The starting design is an antibody Fv modelled against the MmcQ protein from Oscillospiraceae. Its structures, and every verdict on whether a replacement helps or harms binding, are computed rather than measured.

Target: MTVKEQLFAYAADTYGVEPDYPFSTAPTYAVLRHLSNRKWFALVMDVPRVRLGLDGDSRVDILNIKCDPILSGSLRMEKGYFPAYHMNHEGWLTILLDGTVPVEDIIPLLDMSYELTLKMPKKRRKPKEDSGV

Starting design: VH: QVQLQQSGPRLVRPSQTLSLTCAISGDSISSDKYAWSWIRQSPSRGLEWLGRTFVPLGDNNDYAVSVKSRITVNPDTSRNQFTLQLNSVTPEDTALYYCARRLLSRTGLDIWGQGTLVTVSS VL: QSALTQPASVSGSPGQSITISCTGTSSDVELLNYISWYQQHPDKAPKVLLYEVSKRASGVSSRFSGSKSGNTASLTISGLQAEDQADYHCSSDAPIGTSVFGGGTKLTVL

Structure prediction before any mutation:
């Protein structure tokens, strides 16, 4: 299973969210969005490696997520993290999905993006294993 | 029929704030198919994209570097409209201002407002 | 720093073909951004002609075509007609992000 497939499986199991594909001209570009407020919390694209300053001309999967600006600035100094691709760089981060960043490191960042994109007035919580159920 | 109708003052004094409104009919500002943009046109600069709002991305409004410190674009979902505010204007901000709809699937500006000529002068 | 360069003017006679160029950086033209073309008659808002380098908007004549090579996108108008006299603008567009426009080209039909 690719990193992208593992993240989609995680999102389905944890948030109850399936990817959708709003770009007819880029049909592989996927969006994970909240059902409740319709906001996007993740965008998955495949881009040529050269666009990220990497060697080679093959395509690679990337993930854009909303991220705390201080954490984003720190992570962008590490391998596999980049300024947000095709988005405002403040508050968003790009993560390489080729295995450079372990899935166990990506999942907490995806959770953070999910929480940061919820609106306070609705008081919605991400699904969790609840002791009461 | 989708239409974009612009309104706002046509004369603004230097150092004040330019405010324009774009009302949308035949479509929803909350659509996940469209982003909503402001563009201006002047003889010296031609067409210049200023910024956009896209309700599904909430706080990810995006602005041109040249105006980023002075600009705000806000959606108003209850009135189905969006606004431009440009602070601390100078005569260099004199231009014909347009609002426009970006069709995300085609990545282009497919519906434009009628234009508002704003003069910044003492 | 100027994002996209277009010729200031071009001219042609009815029935001829003309080409308007739009040249920029590799990030604006060659690599990932989509190129759109707009027609603007005097005192009118721009109207989209082409998306994605070469895809015609609904209702746009097949006389309008687009191409891209390296850092240069091109709009070609074949079978030139008097009504084609207008300003033409290219733009480099990111799917969700910014737009960068060329300086515009005035087409005169002689």
């Amino acid at each position: 299973m690719t990193v992208k497939e593992q993240l989609f499986a995680y999102a389905a199991d944890t948030y109850g969210v399936e990817p959708d594909y709003p770009f007819s001209t880029a049909p592989t570009y996927a969006v994970l969005r909240h059902l409740s407020n319709r906001k996007w919390f993740a965008l998955v694209m495949d881009v040529p490696r050269v666009r990220l300053g990497l060697d080679g001309d093959s395509r690679v999967d990337i993930l854009n997520i909303k991220c705390d600006p201080i954490l984003s600035g720190s992570l962008r100094m590490e391998k596999g993290y980049f300024p947000a691709y095709h988005m405002n760089h403040e508050g968003w981060l790009t993560i390489l999905l080729d295995g450079t960043v372990p899935v166990e490191d990506i999942i907490p960042l995806l959770d953070m993006s999910y929480e940061l994109t919820l609106k306070m007035p609705k008081k919605r919580r991400k699904p969790k294993e609840d002791s009461g159920v | 029929q989708v239409q974009l109708q612009q309104s706002g003052p046509r004369l603004v004094r230097p150092s004040q704030t330019l405010s324009l409104t774009c009302a949308i009919s035949g479509d929803s500002i909350s659509s996940d198919k469209y982003a909503w943009s402001w563009i201006r046109q002047s003889p010296s600069r031609g067409l210049e994209w200023l910024g956009r709002t896209f309700v599904p991305l909430g706080d990810n409004n995006d602005y041109a570097v040249s105006v980023k410190s002075r600009i705000t674009v806000n959606p108003d979902t209850s009135r189905n409209q969006f606004t431009l505010q440009l602070n601390s204007v100078t005569p260099e901000d004199t231009a014909l201002y347009y609002c426009a709809r970006r069709l995300l699937s085609r990545t282009g500006l497919d519906i434009w407002g009628q234009g508002t000529l704003v003069t910044v002068s003492s | 720093q100027s994002a996209l360069t277009q010729p200031a003017s071009v001219s042609g006679s009815p029935g001829q073909s003309i080409t308007i160029s739009c040249t920029g950086t590799s990030s604006d033209v060659e690599l990932l951004n989509y190129i759109s073309w707009y027609q603007q008659h005097p005192d009118k808002a721009p109207k989209v002609l082409l998306y994605e380098v070469s895809k015609r908007a609904s209702g746009v004549s097949s006389r309008f075509s687009g191409s891209k090579s390296g850092n240069t996108a091109s709009l070609t108008i074949s079978g030139l007609q008097a009504e084609d006299q207008a300003d033409y603008h290219c733009s480099s567009d990111a799917p969700i992000g910014t737009s960068v426009f060329g300086g515009g080209t005035k087409l005169t039909v002689l």

Binder residues carry H: for the heavy chain or L: for the light chain, and target residues have no prefix. Numbering runs sequentially along each chain and follows no antibody scheme.

CDR-H2 lies along a target loop, forming backbone hydrogen bonds with Lys39 and Trp40, while its side chains rest against Trp40, Met87 and Trp92. CDR-H3 and CDR-L3 meet at Phe23, and CDR-L1 reaches Pro48 and Arg51. Salt bridges join H:Asp32 to Arg38 and H:Asp59 to Lys66.

## Design 1: CDR-H1, H2 and L3

The replacements are H:D32K + H:L57I + H:G58K + L:A94P. H:Asp32 pairs with Arg38, H:Leu57 sits among Trp40, Met87 and Trp92, H:Gly58 grazes Lys39, and L:Ala94 touches His86. Compared with the start, the set is predicted to reduce affinity sharply. No reliable pose emerges, so the new contacts are unknown. Placing lysines near Arg38 and Lys39 may cause charge repulsion.

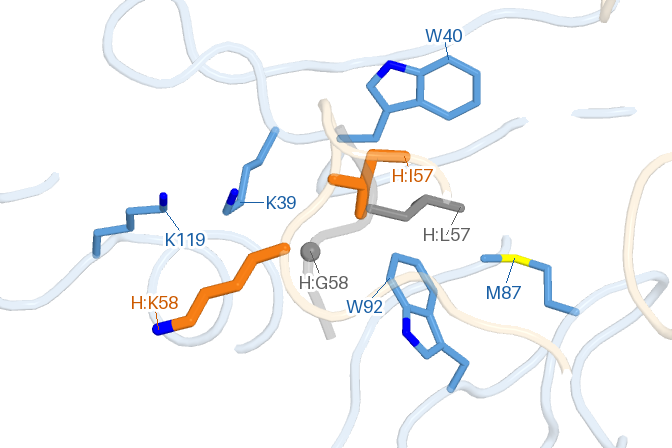
H:L57I + H:G58K are laid onto the earlier pose, with old side chains gray, new ones orange, and target residues including Lys39, Trp40, Met87 and Trp92 blue. These views use one predicted model apiece and draw its polar contacts as dashes; the text follows the consensus of the predictions, so the two can differ.

## Design 2: Four nonpolar contacts

H:F54L + H:L104R + L:L32I + L:P95G alters H:Phe54 on Trp40, L:Leu32 on Pro48 and Arg51, and both H:Leu104 and L:Pro95 on Phe23. This combination greatly weakens predicted binding, and the binder cannot be placed with confidence. Phe23 plausibly loses its nonpolar cover when one partner becomes charged and another gives up its side chain.

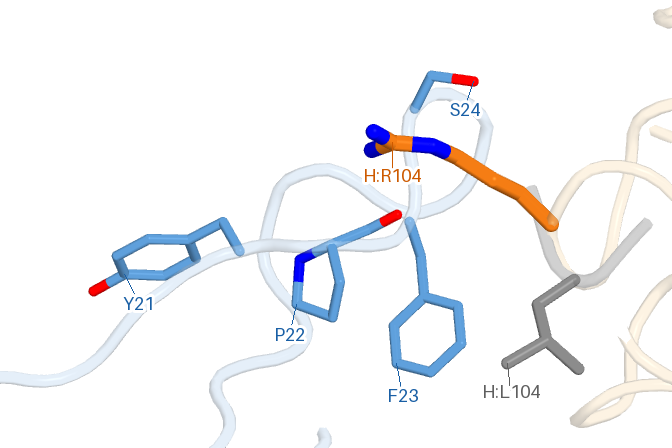
H:L104R is shown with target residues Tyr21, Pro22, Phe23 and Ser24.

## Design 3: The CDR-L3 glycine

L:G97L replaces a glycine that only brushes His86. Scoring suggests poorer binding than the start. Without a trustworthy pose the cause is uncertain, but the loop may lack room for leucine or need backbone angles that glycine adopts more easily.

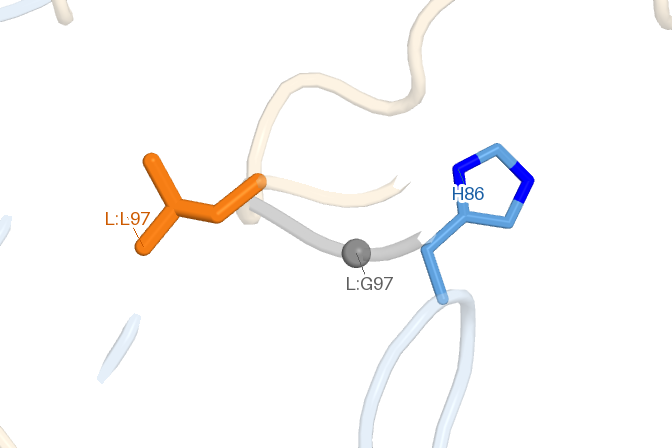
L:G97L is shown beside target His86.

## Design 4: CDR-H2 backbone and CDR-L1

Next is H:V55P + H:P56N + H:G58P + L:L31R. H:Val55 and H:Pro56 make the backbone hydrogen bonds to Lys39 and Trp40, H:Gly58 skims Lys39, and L:Leu31 has no lasting contact. The model estimates greatly diminished binding and gives no dependable pose. Proline restricts the backbone and lacks an amide hydrogen, so adding two while removing another probably reshapes CDR-H2.

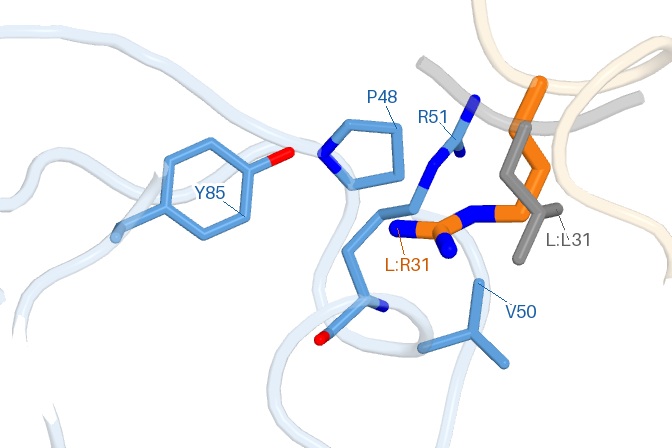
L:L31R is laid onto the earlier pose near target Pro48, Val50, Arg51 and Tyr85.

## Design 5: CDR-H2, L1 and L3

H:N60L + L:L31R + L:L32Y + L:I96F changes H:Asn60 against Met87 and Trp92, the unengaged L:Leu31, L:Leu32 against Pro48 and Arg51, and L:Ile96 against Phe23 and Trp40. Binding drops steeply from the start, according to the model. The complex is too uncertain to read, though the aromatic rings may crowd sites that held smaller side chains.

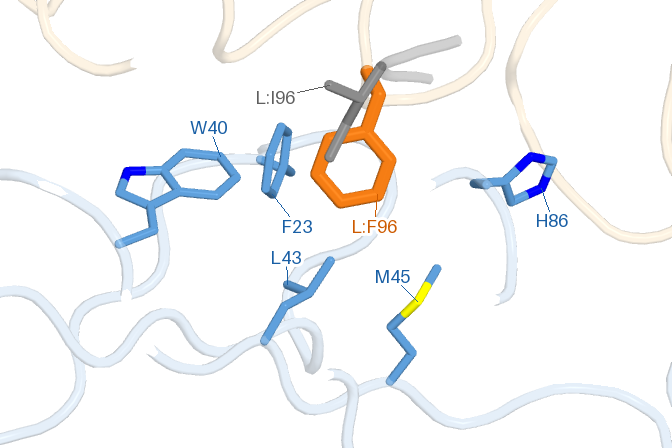
L:I96F is shown among target Phe23, Trp40, Leu43, Met45 and His86.

## Design 6: CDR-H2, H3 and L2

In H:L57W + H:L104F + H:S105G + L:E52P, the outgoing H:Leu57 touches Trp40, Met87 and Trp92, and H:Leu104 touches Phe23. H:Ser105 has a backbone hydrogen bond with Thr25, which L:Glu52 also contacts. The set is predicted to reduce affinity relative to the start, which remains the best design so far. No convincing pose shows whether added bulk or altered backbone flexibility is responsible.

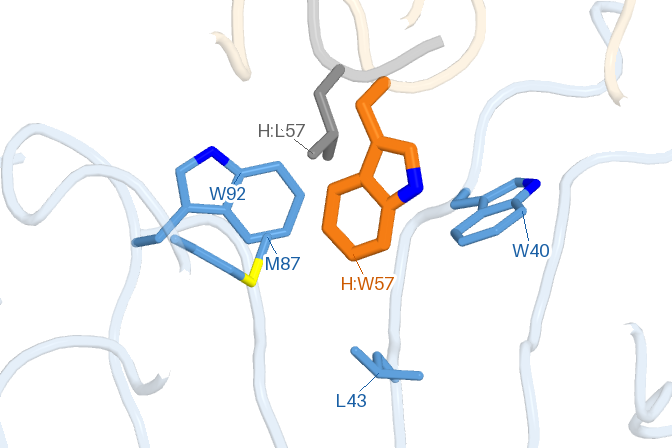
H:L57W is shown with target Trp40, Leu43, Met87 and Trp92.

## Design 7: CDR-H2 and L3

This design makes H:F54Y + H:P56A + H:N60D + L:T98P. H:Phe54 and H:Pro56 lie against Trp40, H:Asn60 meets Met87 and Trp92, and L:Thr98 has no consistent partner. Together the replacements greatly strengthen predicted binding, and all four are carried forward.

H:Tyr54 and H:Ala56 stay on Trp40, and the alanine keeps the backbone hydrogen bond, which therefore does not require proline. The pose shifts, and H:Asp60 takes over the Lys66 salt bridge from H:Asp59. L:Pro98 meets His86 as L:Ala94 leaves it, and L:Ser27 reaches Arg51. A better-placed carboxylate beside Lys66 is a plausible contributor, but this design cannot assign credit to any one replacement.

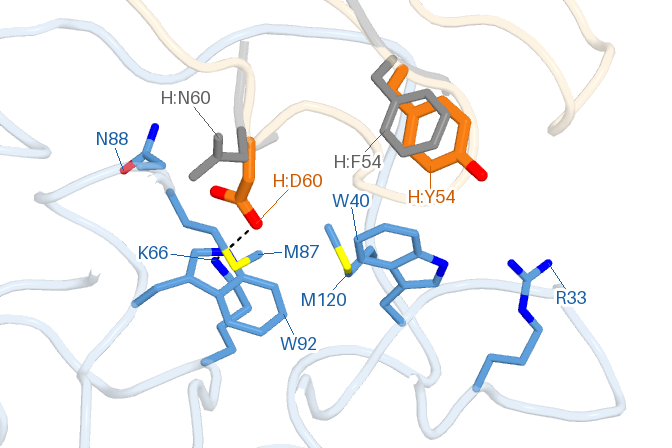
H:N60D + H:F54Y are shown with target residues including Trp40, Lys66, Met87 and Trp92.

## Design 8: Three reversions and CDR-L1

H:Y54F + H:A56P + L:L32I + L:P98T restores three starting residues while keeping H:Asp60. H:Tyr54 and H:Ala56 contact Trp40, L:Leu32 contacts Pro48 and Arg51, and L:Pro98 contacts His86. Scoring suggests much poorer binding than the best design so far, with no settled pose. Either the reverted positions matter or the branched isoleucine fits badly in CDR-L1, and both could be true.

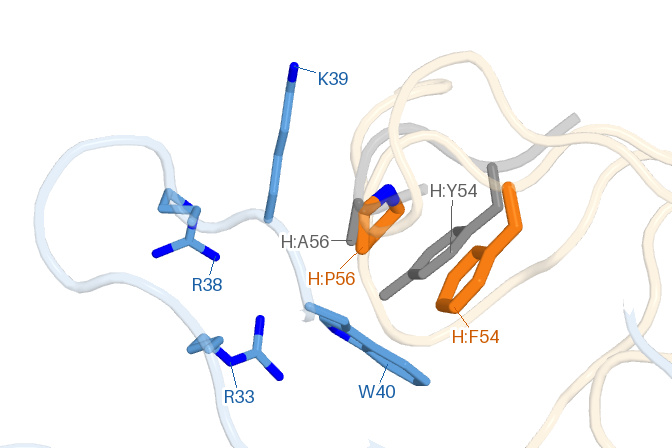
H:A56P + H:Y54F are shown near target Arg33, Arg38, Lys39 and Trp40.

## Design 9: Around Trp40

H:A56D + H:L57H + H:D59E + L:I96F replaces the Trp40 partners H:Ala56, H:Leu57 and L:Ile96, along with H:Asp59, which now only grazes Pro121. The model estimates a large loss of binding and cannot position the binder reliably. Burying polar aspartate and histidine against the tryptophan is probably costly, and the phenylalanine may add crowding.

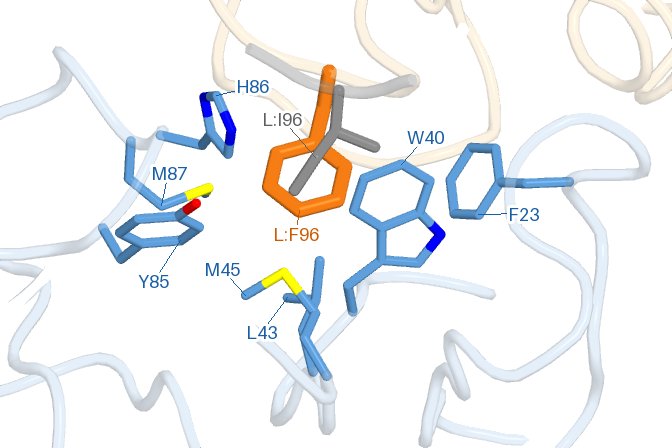
L:I96F is shown with target residues including Phe23, Trp40, Leu43 and Met87.

## Design 10: Three aspartates and a serine

The replacements are H:D32W + H:D60Y + L:S26R + L:D28Y. In the best design so far, H:Asp32 pairs with Arg33 and Arg38, H:Asp60 with Lys66, and L:Asp28 with Arg51, while L:Ser26 has no stable contact. Binding falls sharply, according to the model. No clear pose results, but aromatic side chains cannot make these salt bridges, and losing negative charge opposite basic residues is a likely cause.

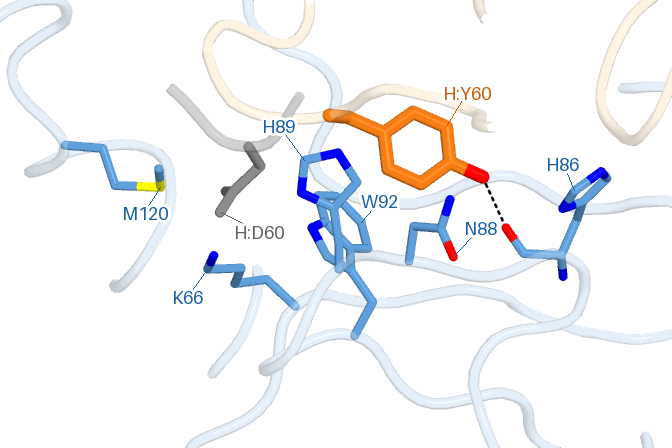
H:D60Y is shown with target residues including Lys66, Asn88 and Trp92.

## Design 11: Heavy-chain position 54

H:Y54M changes only the tyrosine resting on Trp40. Compared with the best design so far, it is predicted to enhance affinity, and it is carried forward. H:Met54 touches the same tryptophan, so the contacts alone do not explain the gain. Its flexible, unbranched side chain may follow the indole surface more closely than a rigid ring can.

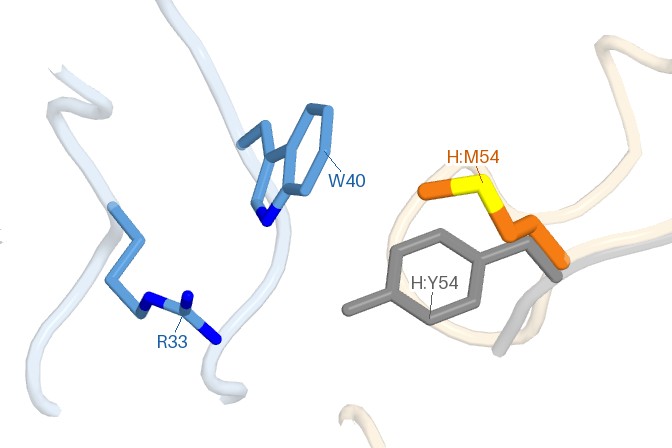
H:Y54M is shown beside target Arg33 and Trp40.

## Design 12: Changes in side-chain size

H:A56V + H:D60E + L:S27T + L:I96V comes next. H:Ala56 and L:Ile96 touch Trp40, and L:Ser27 lies against Arg51 with a backbone hydrogen bond. H:Asp60 pairs with Lys66 and now both hydrogen-bonds to and rests against Trp92. The combination weakens predicted binding and is not kept.

Most contacts survive. L:Val96 also reaches Phe23 and Leu43, and L:Tyr34 gains a hydrogen bond to Tyr29. H:Glu60 keeps its polar interactions but no longer lies against Trp92, and L:Leu32 leaves Arg51. The fit may be less snug despite the added contacts, though no single cause stands out.

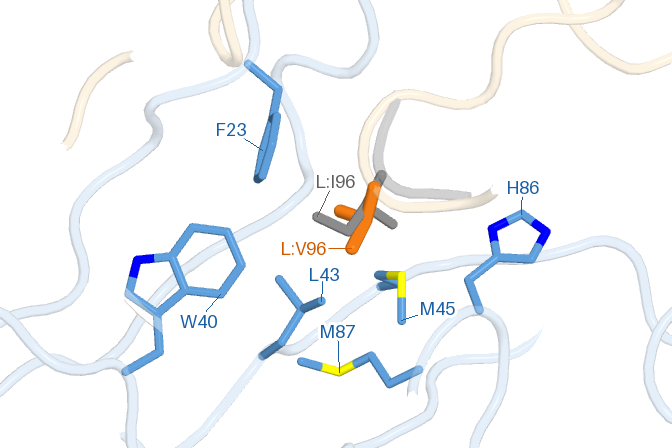
L:I96V is shown with target residues including Phe23, Trp40 and Leu43.

## Design 13: CDR-H2 side chains and CDR-L1

This design makes H:M54Y + H:L57F + H:D60L + L:L31R. H:Met54 touches Trp40, H:Leu57 spans Trp40, Met87 and Trp92, and H:Asp60 engages Lys66 and Trp92. L:Leu31 now contacts Pro48 and Asp57 and has a backbone hydrogen bond with Arg59. Scoring suggests far poorer binding than the best design so far.

The pose moves. H:Tyr54 loses steady contact, H:Phe57 keeps only Trp40, and L:Arg31 merely brushes Arg51. H:Leu60 lies on Met87 and Trp92, leaving Lys66 to H:Asp59. Backbone hydrogen bonds to Asn88 and Arg51 disappear, and new contacts from L:Glu30 to Pro48 and Arg59 apparently fail to compensate.

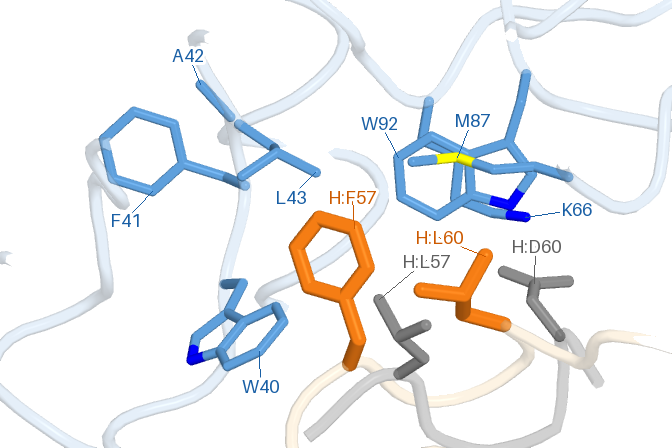
H:L57F + H:D60L are shown with target residues including Trp40, Lys66, Met87 and Trp92.

## Design 14: Heavy-chain position 60

H:D60L alone replaces the aspartate that engages Lys66 and Trp92. The model estimates greatly diminished binding relative to the best design so far. Leucine still touches Trp92 but makes neither the salt bridge nor the hydrogen bond. Because the two side chains branch similarly, the loss points to the carboxylate's chemistry as what this site needs.

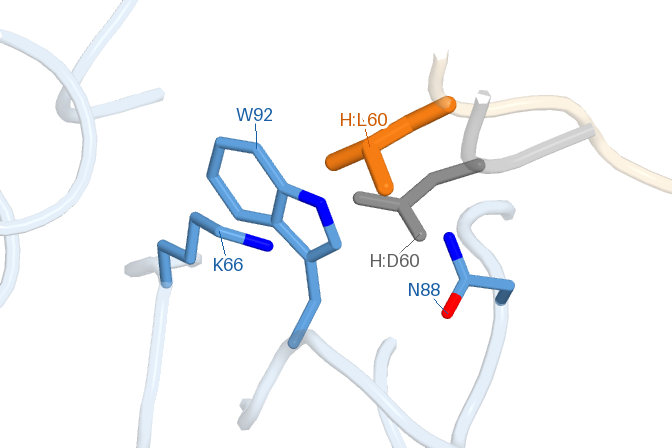
H:D60L is shown with target Lys66, Asn88 and Trp92.

## The resulting design

Design 11 is the best overall, differing from the start by H:F54M + H:P56A + H:N60D + L:T98P. It is predicted to bind far better than the start, and its interface is modelled with moderate confidence.

Final design: VH: QVQLQQSGPRLVRPSQTLSLTCAISGDSISSDKYAWSWIRQSPSRGLEWLGRTMVALGDDNDYAVSVKSRITVNPDTSRNQFTLQLNSVTPEDTALYYCARRLLSRTGLDIWGQGTLVTVSS VL: QSALTQPASVSGSPGQSITISCTGTSSDVELLNYISWYQQHPDKAPKVLLYEVSKRASGVSSRFSGSKSGNTASLTISGLQAEDQADYHCSSDAPIGPSVFGGGTKLTVL

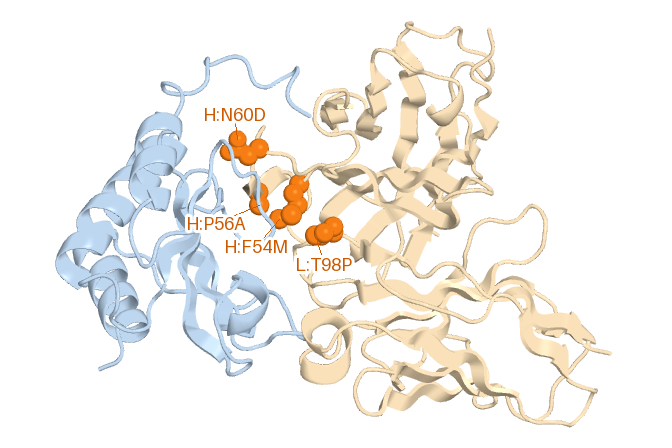
The whole final complex is shown with the target pale blue, the binder pale orange, and side chains that differ from the start as orange spheres.

The predictions favor a binder that covers Trp40, Met87 and Trp92 with modest nonpolar side chains and meets nearby basic residues with acids. The clearest evidence comes from single replacements: aspartate is strongly preferred to leucine at H:60, facing Lys66 and Trp92, methionine to tyrosine at H:54, and glycine to leucine at L:97.

Support elsewhere comes from grouped replacements and is less certain. It favors H:Ala56 with its backbone bond to Trp40, aliphatic residues at H:57 and L:96, H:Leu104 and L:Pro95 on Phe23, and L:Pro98 on His86. It also favors keeping L:Leu31 and L:Leu32 on Pro48, H:Asp32 opposite Arg33, and L:Asp28 opposite Arg51. The predictions argue against removing these acids, adding positive charge near the target's lysines and arginines, placing aromatic rings at H:57 or L:96, and introducing prolines into CDR-H2.